# A nanobody against a sesame ribonuclease H protein

The target is a ribonuclease H protein from Sesamum, possibly a single domain of it, and the binder is a 117-residue nanobody.

Target sequence: MKVKWNKPDRGRIKINTDGASKGNPGPSGAGGIARDEKGVAIFAFYEFIGEATNMYAEIFGLFKALQVCQNENIDLIWIKVDAVNLIRLIKEPSKGHRSLQHMLSHINLFLKIVEFKITHIYREGNKTADHLANFACSTKSSKVYREDELHGHITGILKCDSLGIPYIRTK

Starting binder: EVQLVESGGGLVQPGGSLRLSCAASGGTSGNAITGWFRQAPGKEREFVAAILWSNGRTAYADSVKGRFTISADNSKNTAYLQMNSLKPEDTAVYYCAKLQNLAQEDWGQGTLVTVSS

Predicted starting complex, target first:
Amino acid sequence: MKVKWNKPDRGRIKINTDGASKGNPGPSGAGGIARDEKGVAIFAFYEFIGEATNMYAEIFGLFKALQVCQNENIDLIWIKVDAVNLIRLIKEPSKGHRSLQHMLSHINLFLKIVEFKITHIYREGNKTADHLANFACSTKSSKVYREDELHGHITGILKCDSLGIPYIRTK
Amino acid sequence: EVQLVESGGGLVQPGGSLRLSCAASGGTSGNAITGWFRQAPGKEREFVAAILWSNGRTAYADSVKGRFTISADNSKNTAYLQMNSLKPEDTAVYYCAKLQNLAQEDWGQGTLVTVSS
Repeated sequence: MKVKWNKPDRGRIKINTDGASKGNPGPSGAGGIARDEKGVAIFAFYEFIGEATNMYAEIFGLFKALQVCQNENIDLIWIKVDAVNLIRLIKEPSKGHRSLQHMLSHINLFLKIVEFKITHIYREGNKTADHLANFACSTKSSKVYREDELHGHITGILKCDSLGIPYIRTK
Repeated sequence: EVQLVESGGGLVQPGGSLRLSCAASGGTSGNAITGWFRQAPGKEREFVAAILWSNGRTAYADSVKGRFTISADNSKNTAYLQMNSLKPEDTAVYYCAKLQNLAQEDWGQGTLVTVSS
């Protein structure tokens, strides 16, 4: 076999991203989480964007995740998003609105260099990224978490979301 | 401020070789991407090759794969494009660009490569 597709899934960092907007356009946030092959979180983030469209927020979520990947020397990745239109724009960036072209061109340059997969997932499988995006939007705040910073904060956010409990604010 | 200076262009016969250099001055992160692009007369600028400084991963346009090799020398803050088996259709102005944090891009002024008999 000339192709080694079985190997790329090992050590591949799985990245979920999402964007949220209250209105289209409206106050917006982005969120994402990256996990290793064992499911252990490597990084996570949420970022308040200000006034933006849904599509801008979704692209920004991917853009931010890849920026962290570049900074952390992560070059074997699997991008999972629940927006089919985002996948289409990554494959055909010239069809995106002109205001999106700068982010798309930088995303595409990075993706030419790294080994990546991109797949659609249903919203039910993207709850952590969705939660982080909405958290950024609601609190108008931004944060990037690395492995050592992830231990309590993300777990608390996830438990509150799964139980329907309001966000727990940290000091 | 980062300034990029390309060098090594010139006139070469088909089948010949040239080595382009892209020297950067100013502060640069070790996880930047350097890319080579080219623009032939009357055509749009197109991607040629790129290298990730942190680990040396490379990417090439299909039209140059197997003929061109991009490399980087961290000690000289310089990227190189070795161009072999040159064809007339490789004639273009070649630009280097550097992309930091997926956001900040800097471009050189370009160096002309002419492949002609």

The site spans two helical stretches of the target, Phe63 to Asn71 and His102 to Ile113, with adjoining loop residues such as Asn73, Asp75 and Val114. Numbering runs sequentially along each chain, without an antibody scheme. Nothing here is measured in a laboratory: both structures and outcomes are computed. Each mutant is built on the running best, initially the starting binder.

## The binder's CDR loops

Mutant p.Leu99Tyr + p.Asn101Ala has a favorable predicted effect on binding. In CDR3, Tyr99 lies against target His106 and Leu109 as leucine did, but offers a broader, aromatic surface. Binder Ala101 gives up backbone hydrogen bonds to target Gln67 and Gln70, and neighboring Leu102 shifts from target Leu66 and Gln70 to Lys64. This comparison cannot divide the credit, and both mutations are carried forward.

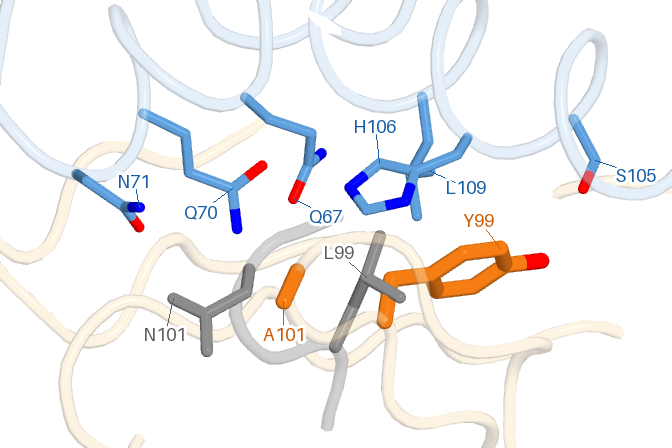
The p.Leu99Tyr + p.Asn101Ala sites, with old side chains gray, new ones orange and target residues, including Gln67, His106 and Leu109, blue. Throughout, dashed lines are the polar contacts of just the one model drawn; only those that persist from model to model count as bonds in the text.

The p.Ala32Lys + p.Leu52Phe mutant, set against the running best, is predicted to be a far weaker binder. In CDR2, Phe52 keeps leucine's contact with target Ile113 and adds Gln70 and Asp75, while Lys32 in CDR1, like alanine, only grazes Gln70. Binder Ile33 and Ala50 both lose target Leu109, so the added bulk may unsettle nearby packing. Neither mutation is kept.

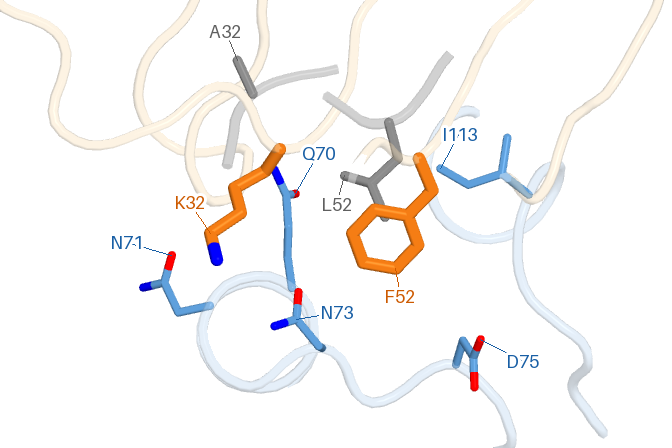
The p.Ala32Lys + p.Leu52Phe sites beside target Gln70, Asp75 and Ile113.

Computationally, the binder carrying p.Leu102Ser binds favorably compared with the running best. This CDR3 leucine rests on target Lys64 and Gln67, whereas serine only brushes Gln67, and binder Ala103 now meets target Phe63. Removing a greasy side chain from polar surroundings plausibly lets the loop settle better. Ser102 is retained.

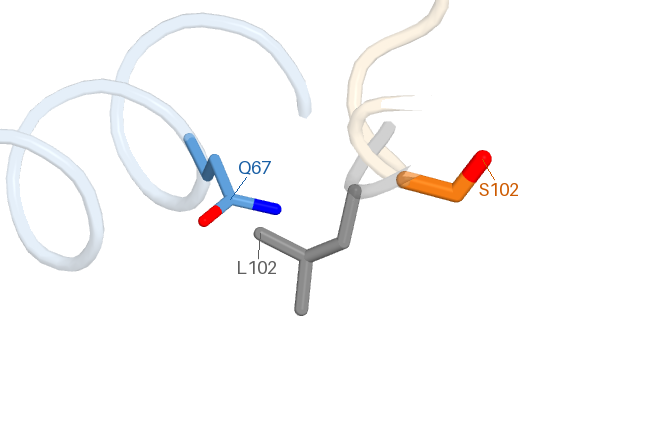
The p.Leu102Ser site near target Gln67, with the old binder superimposed on the new pose.

## Around target Gln70

Predicted binding, given p.Asn31His, stays about level. In CDR1, histidine preserves asparagine's contacts with target Asn71 and its backbone hydrogen bond to Gln70, adding bonds to Asn73 and the Gln70 backbone. Such bonds may do little more than replace bonds to water. The binder keeps Asn31.

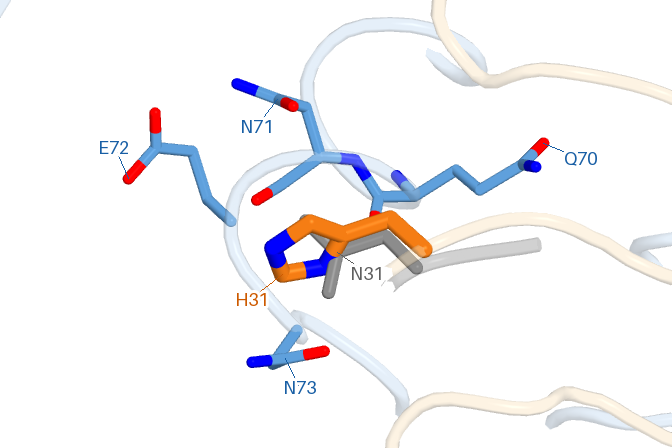
The p.Asn31His site with target Gln70, Asn71, Glu72 and Asn73.

With p.Ala32Asp + p.Tyr99Glu, modelled binding suffers badly. Binder Asp32 remains at the fringe of target Gln70, and Glu99 keeps tyrosine's partners while adding a hydrogen bond to target His106. Elsewhere, binder Arg57 and Ala59 lose packing against target Asp75 and Ile113, respectively, and binder Ala101 loses a backbone bond to Gln67 that the running best had regained. Stripping water from new carboxylates may be costly, though neither can be blamed alone. The pair is discarded.

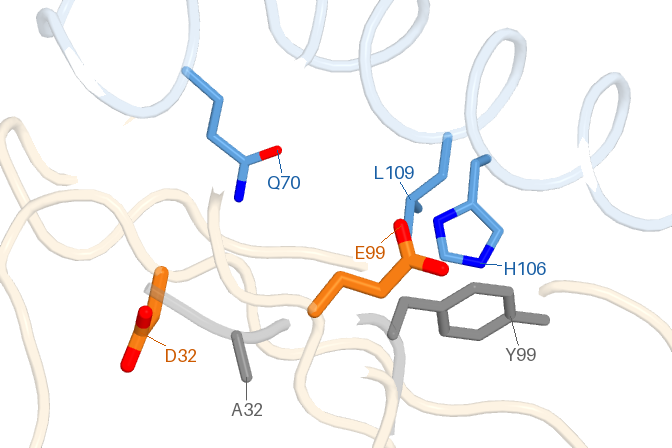
The p.Ala32Asp + p.Tyr99Glu sites with target Gln70, His106 and Leu109.

Relative to the running best, p.Ala101Ser seems to leave predicted complex formation essentially unaffected. Either CDR3 residue sits against target Gln70 and Asn71 and bonds through its backbone to Gln67. The hydroxyl adds a hydrogen bond to Asn71 without evident benefit, so Ala101 stays.

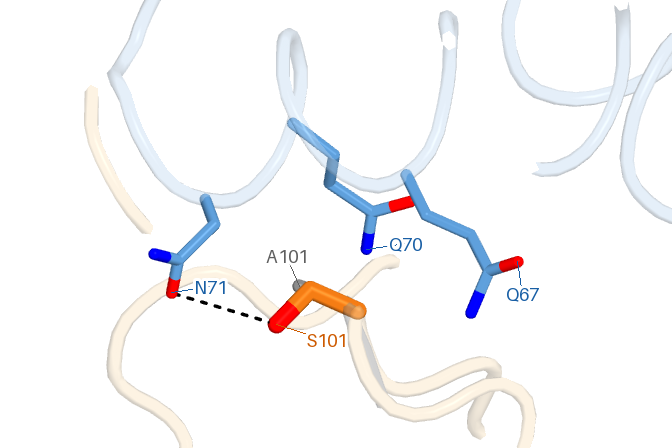
The p.Ala101Ser site facing target Gln67, Gln70 and Asn71.

## Along the target helix from His102 to Ile113

Mutant p.Ala59Asp has a strongly unfavorable predicted effect on binding. The CDR2 alanine touches target Lys112 and Ile113; aspartate holds only Lys112, and binder Ala50 also loses Ile113. No salt bridge to the lysine appears. A charged group probably fits poorly where a methyl met a hydrocarbon surface, and the mutation is dropped.

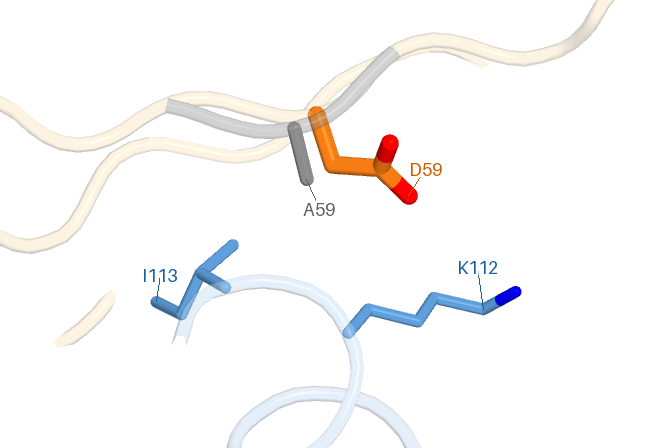
The p.Ala59Asp site beside target Lys112 and Ile113.

The p.Ile33Tyr + p.Tyr99Asn mutant is expected to be a much weaker binder than the running best. Beforehand, Ile33 in CDR1 nestles among target Gln70, Leu109, Phe110 and Ile113, while binder Tyr99 covers His106 and Leu109. The mutant cannot be placed reliably on the target, so crowding at 33 and lost surface at 99 remain conjectures. Both mutations are set aside.

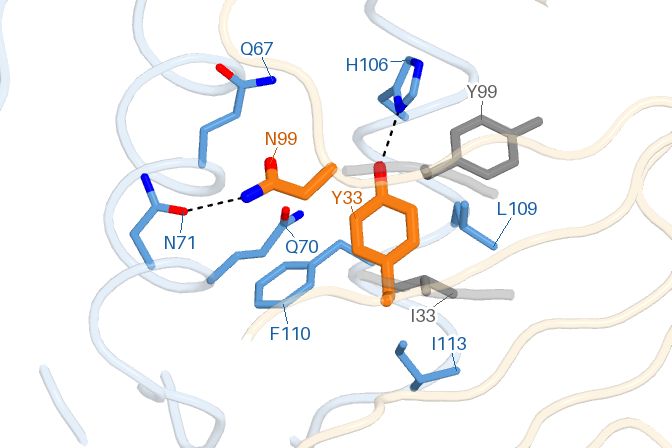
The p.Ile33Tyr + p.Tyr99Asn sites with target Gln70, His106, Leu109, Phe110 and Ile113.

Computationally, the binder carrying p.Ala32Ile + p.Glu105Asn binds very unfavorably compared with the running best. Glu105 in CDR3 leans on target His102 and hydrogen-bonds to it, whereas the shorter, neutral asparagine finds no lasting partner. Binder Ile32 scarcely reaches target Gln70, but adjacent Asn31 rearranges its contacts and Ala59 loses target Ile113. Either mutation could be responsible, and neither is adopted.

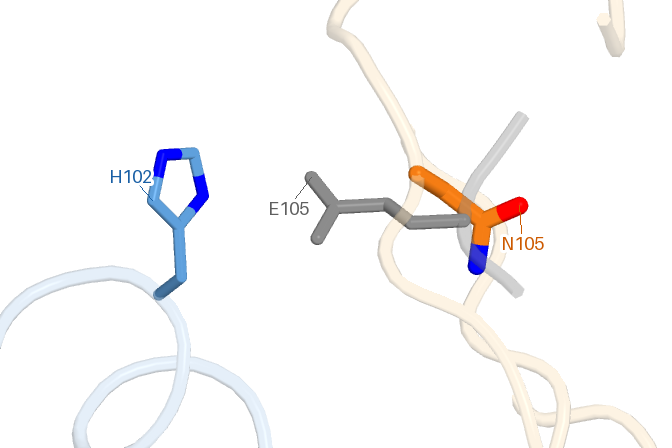
The p.Glu105Asn site with target His102.

Predicted binding, given p.Tyr99Leu, drops sharply. The restored leucine still contacts target His106 and Leu109 and retains the backbone bond to Gln70, so the contacts do not explain the loss. This reversion does isolate the value of binder Tyr99, whose ring may cover the helix more fully. Tyrosine remains.

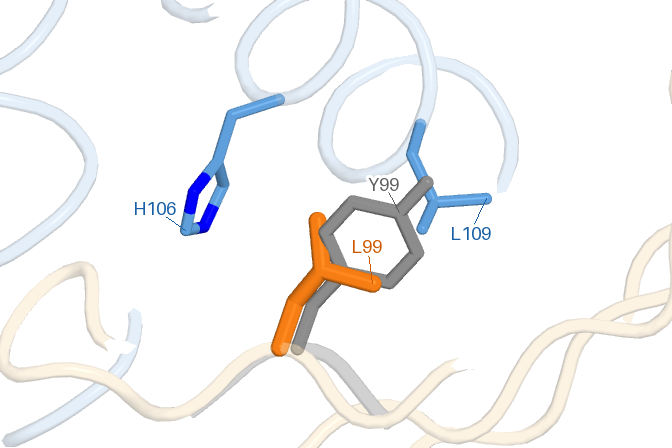
The p.Tyr99Leu site against target His106 and Leu109.

With p.Asn31His + p.Ala59Gln, computed binding suffers. Binder His31 makes the same contacts as when it was neutral alone, which points to Gln59. Glutamine gains a hydrogen bond to the backbone of target Lys112 but, like aspartate, loses Ile113, suggesting that the small nonpolar contact matters more. The running best is unchanged.

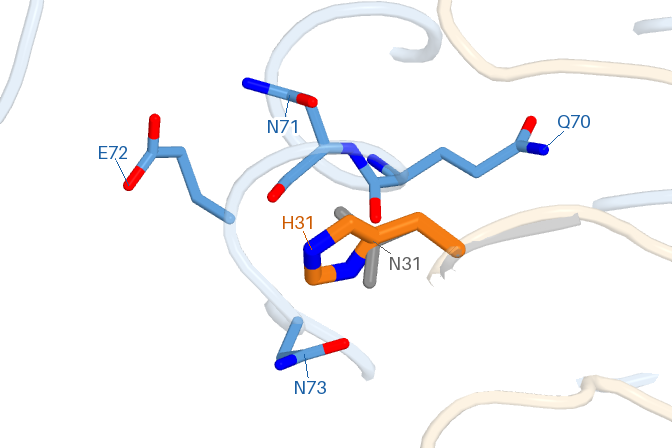
The p.Asn31His site alongside target Gln70, Asn71 and Asn73.

## CDR2 and the loops around it

Relative to the running best, p.Ile51Ser + p.Ser102Thr seems to leave modelled complex formation about the same. Before and after, binder position 51 only skims target Ile113, and binder position 102 only skims Gln67. Small shifts elsewhere may cancel: framework Phe37 gains target Leu109, for example, while binder Asn31 loses Asn71. The pair is not taken forward.

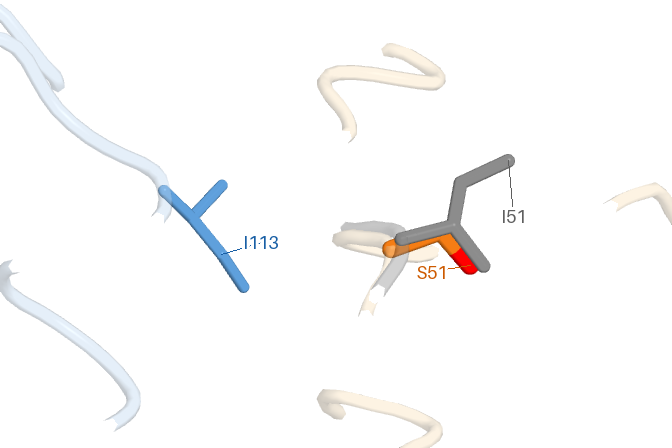
The p.Ile51Ser site near target Ile113.

Mutant p.Leu52Trp + p.Ala103Gly has a favorable predicted effect on binding. Where binder Leu52 reaches only target Ile113, the broad indole also spans Gln70, Asn73, Asp75, Phe110 and Val114. In CDR3, Gly103 trades packing against target Phe63 for a backbone hydrogen bond to target His102, and Tyr99 gains a bond to target Ser105. Fuller packing and a more pliable loop may outweigh losses such as the bond from binder Asn55 to Asp75. Both mutations are kept, their separate contributions unknown.

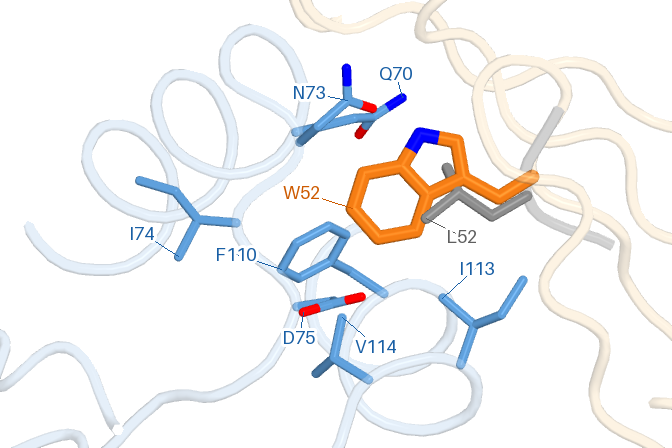
The p.Leu52Trp site among target Gln70, Asn73, Asp75, Phe110, Ile113 and Val114.

The p.Ile51Pro mutant, set against the running best, is predicted to be a weaker binder. Neither residue has much contact with target Ile113, but binder Arg57 loses its hydrogen bond to that residue's backbone. Since serine was tolerated here in a pair, proline's constrained backbone is a likelier cause than the missing isoleucine side chain. Ile51 stays.

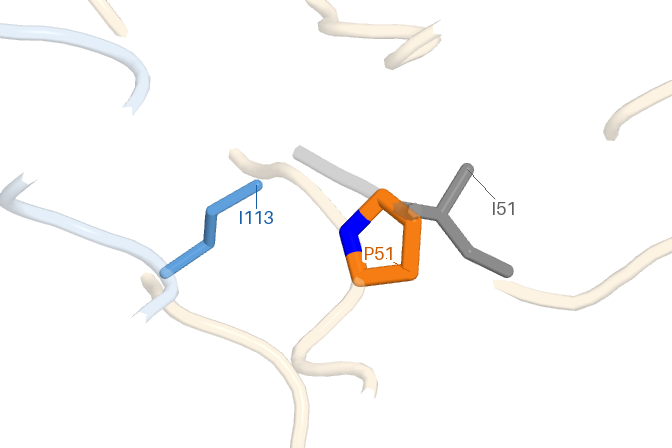
The p.Ile51Pro site near target Ile113.

Computationally, the binder carrying p.Asn31Ala binds comparably to the running best. Alanine sheds asparagine's side-chain contacts with target Gln70 and Asn71 but preserves the backbone bond to Gln70, and binder Asn55 gains a bond to target Asn73. The side chain at 31 appears dispensable, though the mutation is not adopted.

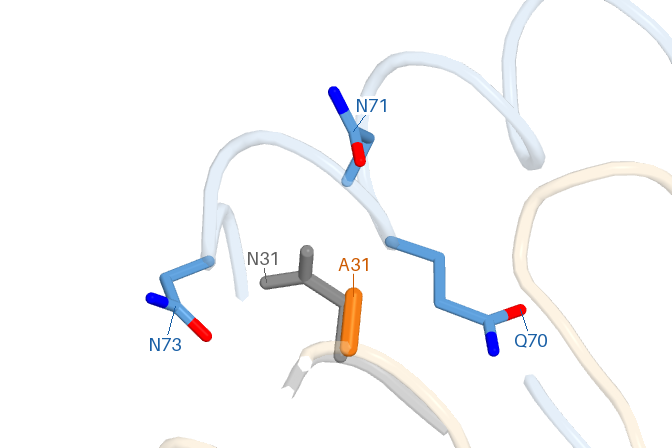
The p.Asn31Ala site with target Gln70, Asn71 and Asn73.

## The assembled interface

The overall best carries p.Leu52Trp + p.Leu99Tyr + p.Asn101Ala + p.Leu102Ser + p.Ala103Gly. Its interface is confidently modelled, and its predicted binding is far better than that of the starting binder.

Final binder: EVQLVESGGGLVQPGGSLRLSCAASGGTSGNAITGWFRQAPGKEREFVAAIWWSNGRTAYADSVKGRFTISADNSKNTAYLQMNSLKPEDTAVYYCAKYQASGQEDWGQGTLVTVSS

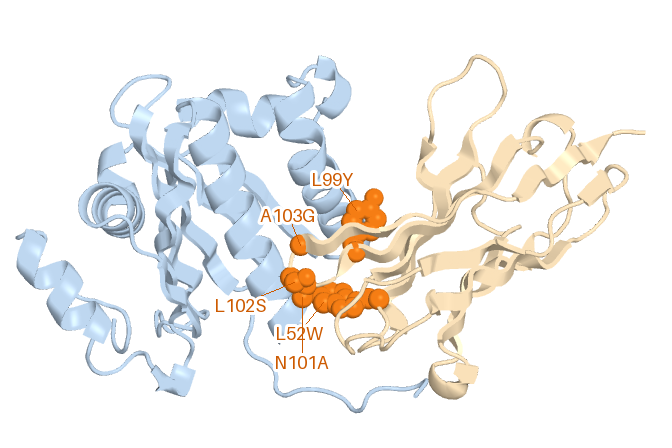
The whole final complex, with the target pale blue, the binder pale orange and side chains that differ from the start as orange spheres.

The predictions favor nonpolar and aromatic cover over target His106, Leu109, Phe110 and Ile113. On the binder, the clearest preferences are tyrosine at 99 and a small alanine at 59. Ile33 and framework Phe47 add packing, and tryptophan at 52 is favored together with glycine at 103. Small residues suit binder positions 101 and 102. Around this core, the best design keeps a salt bridge from binder Arg57 to target Asp75 and a hydrogen bond from binder Glu105 to target His102, although neither is tested alone.

Extra hydrogen bonds from binder positions 31 and 101 bring no predicted gain. The predictions disfavor aspartate or glutamine at 59, proline at 51 and leucine at 99. Every mutant enlarging Ala32 or Ile33 also fares badly, always alongside another mutation, so keeping both is the cautious choice.